# Designing a nanobody against a DUF465 protein

A leucine, exposed among charged and polar neighbours, marked a helical site on a DUF465 domain-containing protein from Undibacterium. A 124-residue nanobody was modelled against this site and then mutated, each design being compared with the parent sequence, the best one found up to that point. Nothing was measured: all structures were predicted, and every effect on binding was judged from a model's assessment of the interface.

Target sequence, possibly one domain of the protein: MDRIASMLPDLIQDLENFQRVLSELAIEEFELRKIESALEARSAHPANFPDLAKKRAQVSALKEAAAHLHSRLSGRIEQRQRDLFDQMPTFH

Starting nanobody: QVQLVESGGSLVQPGGSLRLSCAASGRTGSIYSMGWFRQAPGKEREFVAAIQLITGSTNYADSAKGRFTLSRDNTKNTVYLQMNSLKPDDTAVYYCAAEDRYLGLDNPEDVDYWGQGTQVTVSS

The two are predicted to dock like this:
């Protein structure tokens, strides 16, 4: 029980981080896709977006953080489910 | 709002060691990276070290590699810079820095929050 209780704040923090990262990724990736579509259609020039390289790096960092959190959360959830199942009372 | 408070700056002799601390308070849950910059007299702030708080990945300036170690205590929202083999060229005000825009901390322009600074002086 104490081991499970001590892990709960870390799980909550990871969930909050994951939600925030996914929300930021959705916004920034949508904006980046609009820019890249305009460049592909030749309706804009790369010089019109001086921060393009930085925005690409930002989206890449958000994707990396999201993948890391997804993997870590999947492992934490599986371990917590197993621990809780092992603590369930047995009824006869 | 996030507040960053540095401590541990001191006068040391060449070859000595120091440990700097930075405590974050306020809305710290949004911080993506924390790290350190430094500014010598008459120079611009330069990157020293950063840690990504989600992945634990660290990055060091060439001048810090092999001598400085950045670490974090997640339970206290605190980062530490262990500085070994200090040289007179390391004399500077050391600033804690944080960002929440997912840009990384390798340029001062990417910093969202600065601390007040702590003076490190390496002199015989």
């Amino acid at each position: 029980m104490d081991r499970i209780a001590s892990m709960l704040p870390d799980l909550i923090q990871d969930l909050e981080n994951f939600q925030r990262v996914l929300s930021e990724l959705a916004i920034e990736e949508f904006e980046l896709r609009k820019i890249e579509s305009a460049l592909e259609a030749r309706s804009a020039h790369p010089a019109n977006f001086p921060d393009l390289a930085k925005k690409r790096a930002q989206v890449s960092a958000l994707k990396e953080a999201a993948a890391h959190l997804h993997s870590r959360l999947s492992g934490r959830i599986e371990q917590r489910q197993r621990d809780l199942f092992d603590q369930m009372p047995t009824f006869h | 709002q996030v507040q960053l408070v540095e401590s541990g700056g001191s006068l040391v002799q060449p070859g000595g060691s120091l440990r700097l601390s930075c405590a974050a308070s306020g809305r710290t849950g949004s911080i993506y990276s924390m790290g350190w910059f430094r500014q010598a007299p008459g120079k611009e702030r330069e990157f020293v070290a950063a840690i990504q708080l989600i992945t634990g990945s660290t990055n060091y300036a060439d001048s810090a590699k092999g001598r400085f170690t950045l670490s974090r205590d997640n339970t206290k929202n605190t980062v530490y810079l262990q500085m070994n083999s200090l040289k007179p060229d390391d004399t500077a005000v050391y600033y804690c820095a944080a960002e929440d825009r997912y840009l990384g901390l390798d340029n001062p322009e990417d910093v969202d929050y600065w601390g007040q600074g702590t003076q490190v002086t390496v002199s015989s």

Residues are numbered sequentially along each chain, without an antibody scheme, and all mutations were in the binder. Initially, binder G29 in CDR1 made a backbone hydrogen bond to target R20, while I54 and T55 in CDR2 lay along the target helix bearing A65, H68 and L69. In CDR3, Y102 touched the target's exposed leucine, L62, and D110 formed a salt bridge with target K54.

(1) Y102→A removed the CDR3 ring that had rested on target L62. As a result, predicted affinity increased. The alanine still touched L62, and binder Y32 now reached that leucine too, suggesting that the bulky ring had hindered a closer fit. This design became the parent sequence.

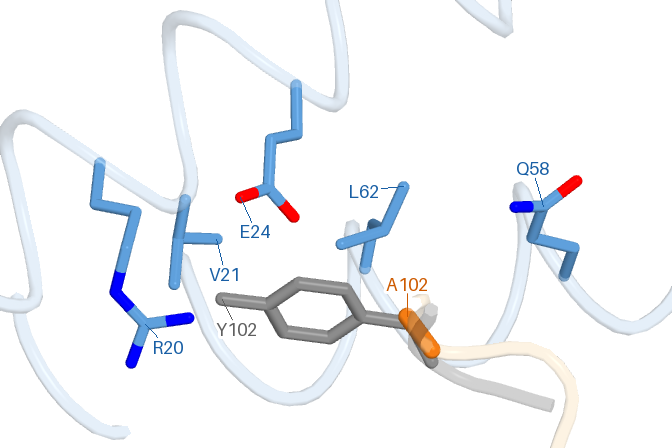
Y102→A is shown near target R20, V21, E24, Q58 and L62, with the old side chain gray, the new one orange and target residues blue. The close-ups each come from a single predicted structure, whose polar contacts are dashed; the text goes by what most predictions agree on, which may be fewer bonds.

(2) Y32→K replaced a CDR1 tyrosine that had hydrogen-bonded to target R20 and E24 and lain against both, as well as V21 and L62. Per the model, this probably impaired recognition severely, and the mutation was dropped. The nanobody could no longer be placed reliably. A flexible, charged lysine was presumably a poor cover for V21 and L62, and R20 may have repelled it.

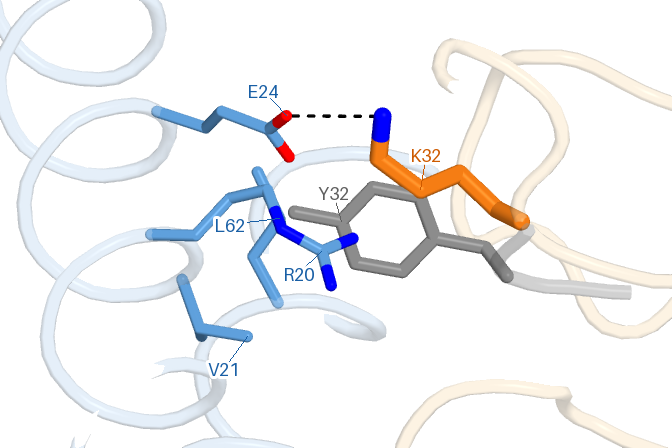
Y32→K is shown with target R20, V21, E24 and L62.

(3) Y32→L, D100→R, A102→L and L103→V came together. Y32 had covered the target patch around R20 and E24, D100 had lacked a stable contact, A102 had touched target L62, and L103 had met target K54 and Q58. The variant was predicted to bind more avidly than the parent sequence, and took its place.

The nanobody shifted on the target. L32 now met target N17, and R100 made a backbone hydrogen bond to target R20, despite their like charges. L102 lay against target L62 and A65, V103 lay against target Q58 and L62, and both made backbone hydrogen bonds to target E24. Binder G29 switched its bond from target R20 to N17, while I54 lost its bond to target R72. Aliphatic packing combined with backbone bonding plausibly seated CDR3 better, but no single mutation could be credited.

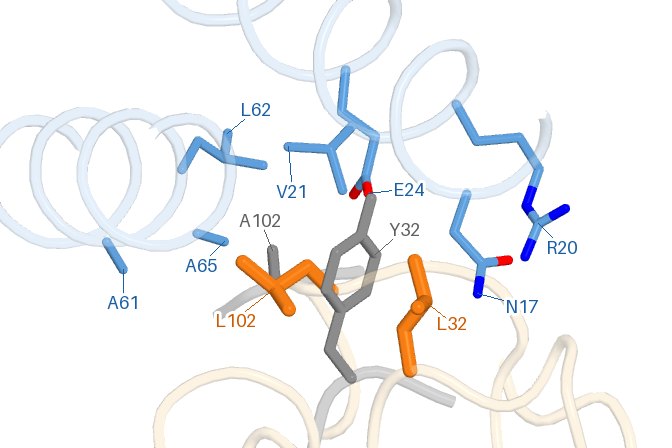
Y32→L and A102→L are shown with target N17, R20, E24, L62 and A65.

(4) S30→Q and R101→Y changed a CDR1 serine with a backbone hydrogen bond to target R20 and a CDR3 arginine salt-bridged to target E24. Computed affinity decreased, so the parent sequence stayed. Q30 kept the bond and added packing against R20, while Y101 lay on R20 and E24, and binder L102 lost target A65. The new packing apparently did not repay the loss of the charge pair.

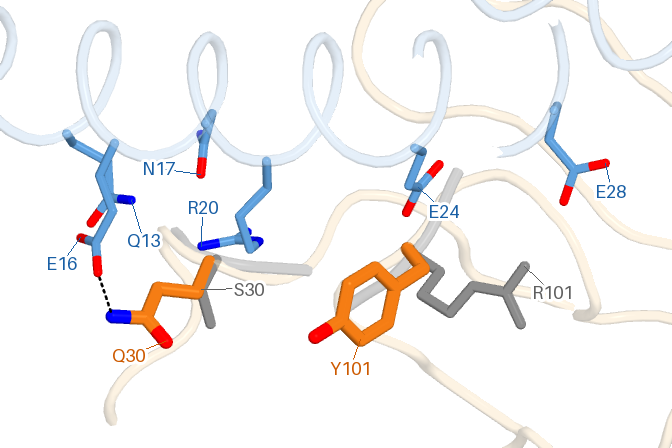
S30→Q and R101→Y are shown with target N17, R20, E24 and E28.

(5) S30→N, T55→S, S57→I and D106→H spanned all three loops. S30 had bonded to target R20, T55 had rested on target E64, A65 and H68, S57 had grazed E64, and D106 had formed a salt bridge with target K54. According to the model, the set probably weakened recognition greatly, and it was discarded. No dependable binding geometry emerged. Losing the threonine methyl group or the salt bridge could have mattered, but the causes could not be separated.

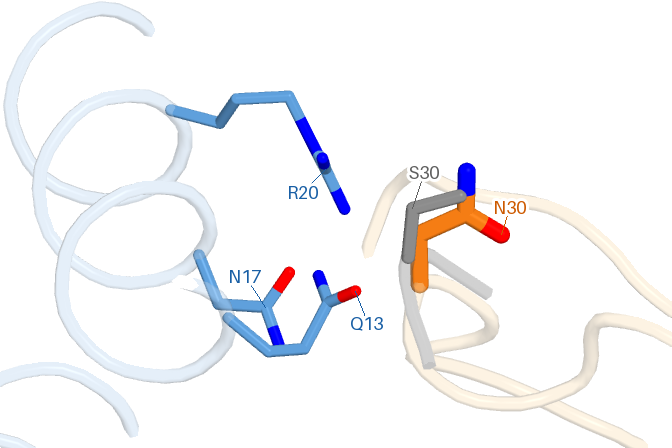
S30→N is shown with target Q13, N17 and R20.

(6) S30→E put an acid in place of the serine that had bonded to target R20. The variant was expected to bind about as well as the parent sequence, which was retained. E30 kept the backbone hydrogen bond but formed no salt bridge with R20. Placing opposite charges near each other does not guarantee that they pair.

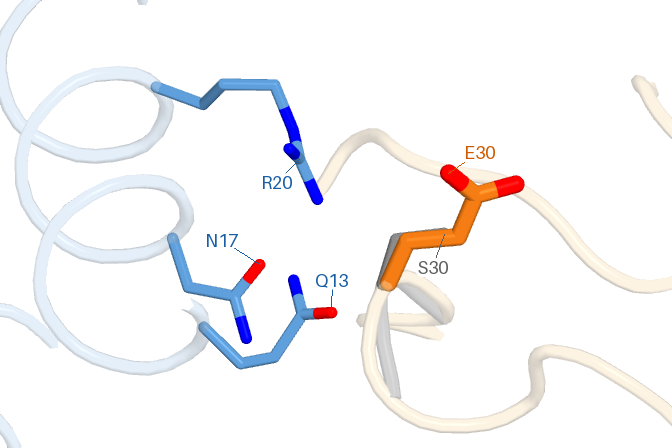
S30→E is shown with target Q13, N17 and R20.

(7) L102→Y and N107→D both altered CDR3. The leucine had touched target L62 and A65 and bonded to target E24, whereas the asparagine had no lasting partner. Predicted affinity fell sharply, and neither mutation was kept. Y102 preserved those contacts and added target A61, and D107 just brushed target K54, but binder V103 lost both its bond to E24 and its contact with L62. The ring may have displaced its neighbour, consistent with design 1, although the added acid could also have contributed.

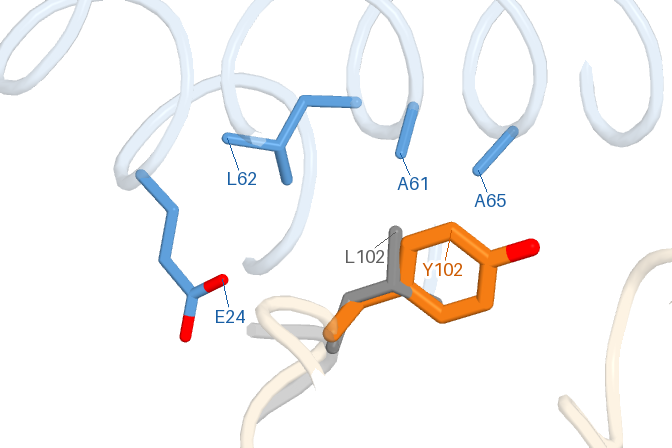
L102→Y is shown with target E24, A61, L62 and A65.

(8) L32→T shortened the CDR1 side chain that had leaned on target N17. In the model, this probably damaged recognition badly, so the leucine stayed. The complex had no trustworthy arrangement from which to read new contacts. Taken with the lysine in design 2, the result suggested that position 32 needed a sizeable, uncharged and mostly hydrophobic side chain.

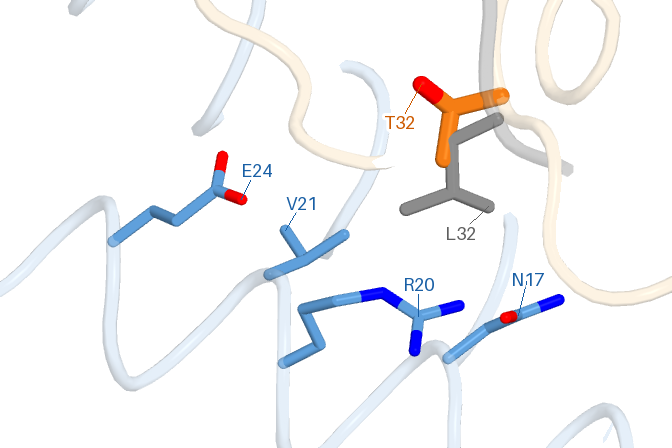
L32→T is shown with target N17, R20, V21 and E24.

(9) R101→Y, now alone, replaced the arginine that had lain against target E24 and paired with its charge. The variant was expected to bind far less avidly than the parent sequence and was set aside. The tyrosine touched target R20 and E24, but the salt bridge was gone, and binder I54 and L102 both lost target A65. Arginine seemed to suit this acidic spot and help seat the loops. Since design 4 had suffered less, S30→Q may have cushioned the same mutation there.

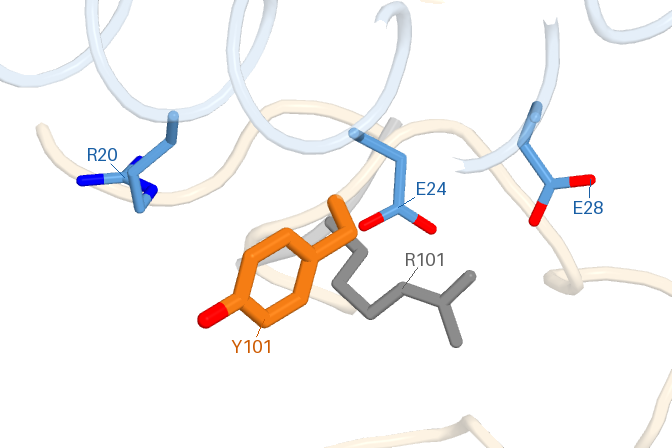
R101→Y is shown with target R20, E24 and E28.

(10) L102→M exchanged the leucine on target L62 and A65 for an unbranched hydrophobic residue. Modelled affinity held, and the parent sequence was unchanged. Methionine kept both contacts and the backbone bond to target E24 while reaching target A61, and binder V103 gained target E28. A flexible chain apparently fitted here as well as leucine did, though the extra contacts brought no clear benefit.

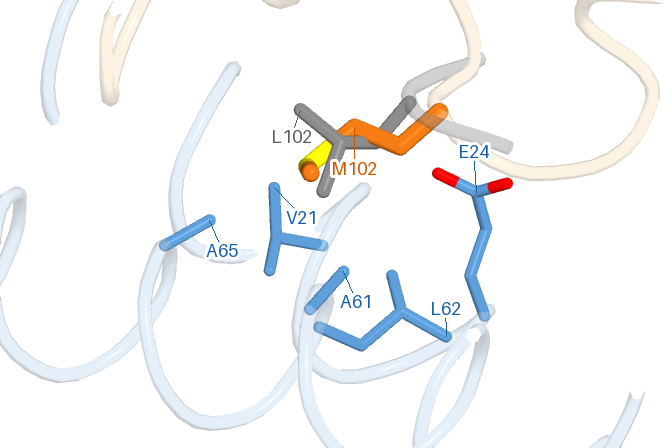
L102→M is shown with target V21, E24, A61, L62 and A65.

(11) Q52→N and T55→I modified CDR2, where Q52 had skimmed target A61 and T55 had sat on target E64, A65 and H68. Per the model, the pair probably enhanced recognition, and this design became the parent sequence. N52 remained marginal, while I55 kept the threonine's contacts and extended to A61. Binder V103 gained packing on target E24 and E28, and L102 lost A65. Isoleucine plausibly covered the helix's small alanines better, although its effect was not isolated from that of Q52→N.

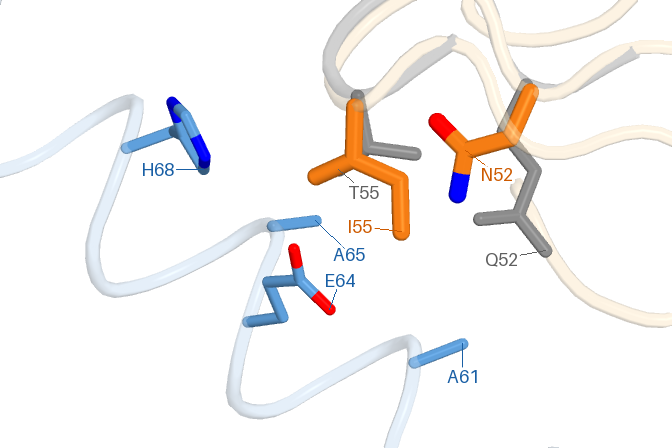
T55→I and Q52→N are shown with target A61, E64, A65 and H68.

(12) L32→Y and I55→T restored starting residues, alongside V103→A and D110→Y. L32 had touched target N17, I55 had covered target A61, E64, A65 and H68, and V103 had contacted target E24, E28, Q58 and L62. D110 no longer had a regular partner. The variant was predicted to bind much less avidly than the parent sequence and was abandoned. The model found no convincing placement for it. Trimming two well-packed side chains was one possible cause, but either new tyrosine might also have interfered.

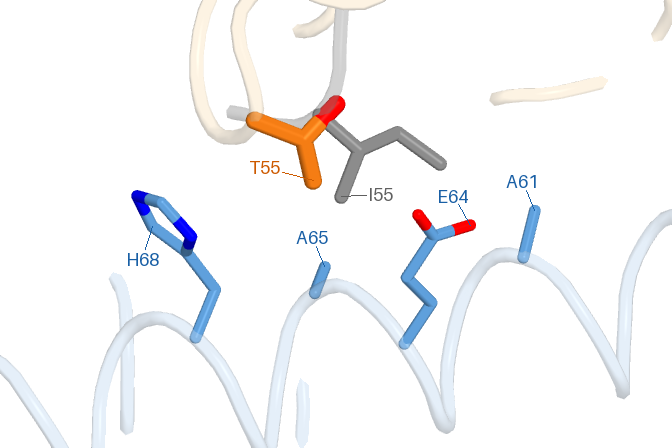
I55→T is shown with target A61, E64, A65 and H68.

(13) L32→Y and I55→T were next combined with R100→S and L102→Y. L32 had met target N17, I55 the target helix around A65, R100 target R20 through a backbone bond, and L102 target V21, E24 and L62. Computed affinity dropped steeply, leaving the parent sequence in place. The nanobody shifted: Y32 touched R20, T55 retained only target H68, S100 had no consistent contact, and Y102 lay on target A61, L62 and A65 without bonding to E24. Binder G29 and I54 regained their original bonds to target R20 and R72, respectively, suggesting a partial return to the starting arrangement.

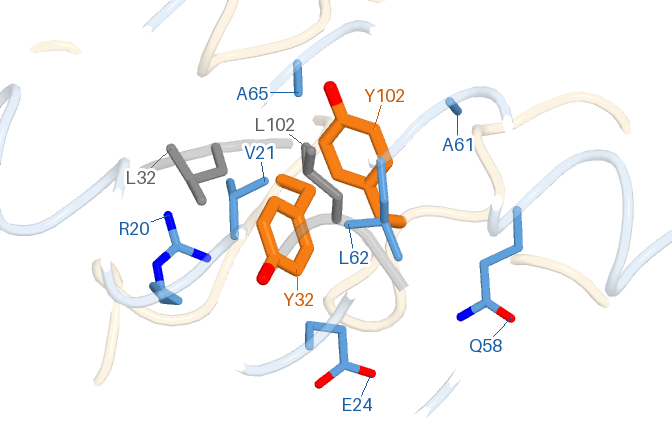
L102→Y and L32→Y are shown with target R20, V21, E24, A61, L62 and A65.

(14) D112→Q neutralized a CDR3 aspartate that had made no persistent contact with the target. The model indicated that this probably impaired recognition, and the aspartate stayed. Q112 made no such contact either, though binder V103 lost its packing on target E24. An indirect effect on loop shape was possible, but contacts at position 112 did not explain the result.

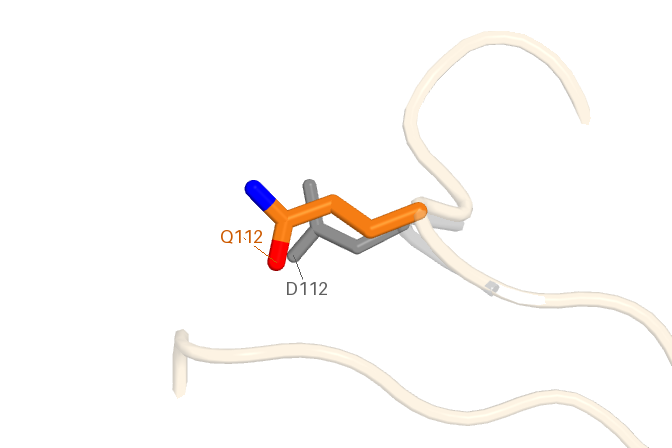
D112→Q is shown with no target residue near enough to draw.

(15) R27→Y changed a CDR1 residue without a settled target partner, and L102→F replaced the leucine against target V21 and L62. The variant was predicted to bind far less avidly than the parent sequence and was not kept. Y27 remained unengaged. F102 held the backbone bond to target E24 and touched target A61, L62 and A65, but binder V103 lost its packing on target E24 and E28. Again a ring at 102 appeared to disturb its neighbour, although R27→Y could have shared responsibility.

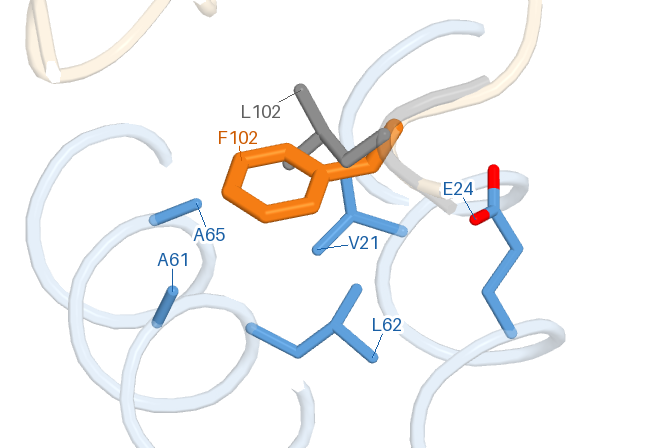
L102→F is shown with target V21, E24, A61, L62 and A65.

(16) I31→L moved the branch point of a CDR1 side chain that had not consistently touched the target. Predicted affinity was essentially unchanged, and the parent sequence remained. The leucine also found no partner, which probably explained why this conservative exchange mattered little.

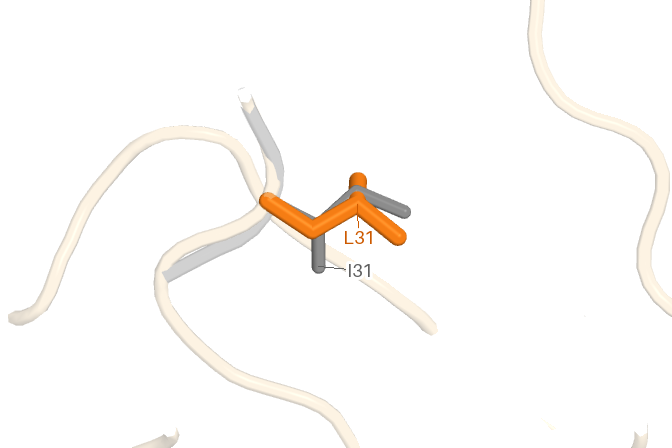
I31→L is shown with no target residue within drawing range.

(17) R27→H, I54→Q, R100→A and R101→G were made together. R27 had lacked a stable contact, I54 had rested on target A65 and L69, R100 had bonded to target R20, and R101 had lain against target E24. Per the model, recognition probably suffered greatly, and the design was rejected. Its position on the target was too uncertain to interpret. A polar amide on a hydrophobic patch and a more flexible CDR3 were both plausible causes.

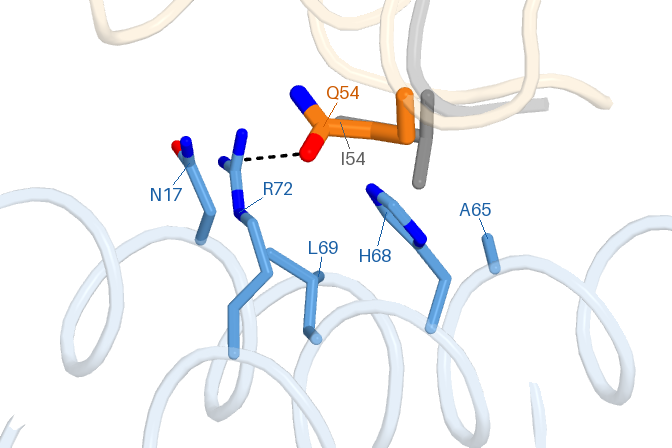
I54→Q is shown with target N17, A65, H68, L69 and R72.

Design 11 was the best overall, differing from the start by Y32→L, Q52→N, T55→I, D100→R, Y102→L and L103→V. It was predicted to bind far better than the starting nanobody, with moderate confidence in the modelled interface.

Its sequence: QVQLVESGGSLVQPGGSLRLSCAASGRTGSILSMGWFRQAPGKEREFVAAINLIIGSTNYADSAKGRFTLSRDNTKNTVYLQMNSLKPDDTAVYYCAAERRLVGLDNPEDVDYWGQGTQVTVSS

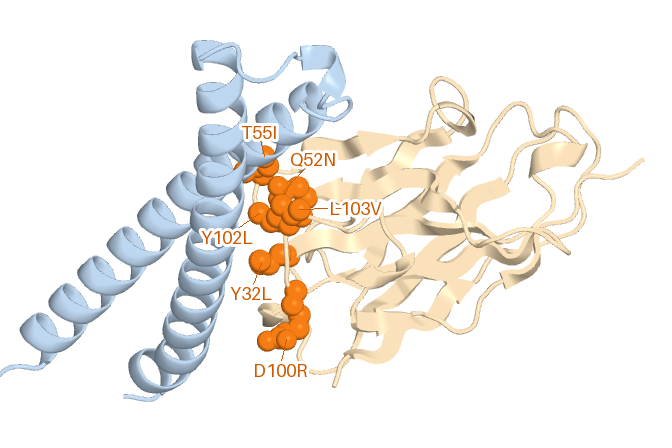
The whole final complex is shown with the target pale blue, the binder pale orange and side chains that differ from the start as orange spheres.

The predictions favored a binder that laid aliphatic side chains on the target's helices and secured them with backbone hydrogen bonds. In CDR3, that meant leucine or methionine at 102 and valine at 103, covering target L62 and bonding to target E24, with arginine at 101 beside that glutamate. In CDR2, isoleucines at 54 and 55 covered the target stretch from A61 to L69, and in CDR1, leucine at 32 met target N17. Binder G29, S30 and R100 supplied backbone bonds to target N17 or R20, and binder D106 paired with target K54, though several of these preferences were never tested singly.

The clearest things to avoid, according to the single-mutation predictions, were lysine or threonine at binder position 32, tyrosine at 101 and glutamine at 112. Aromatic rings at 102 were also disfavored, even when they touched more of the target, although most of that evidence came from combined mutations.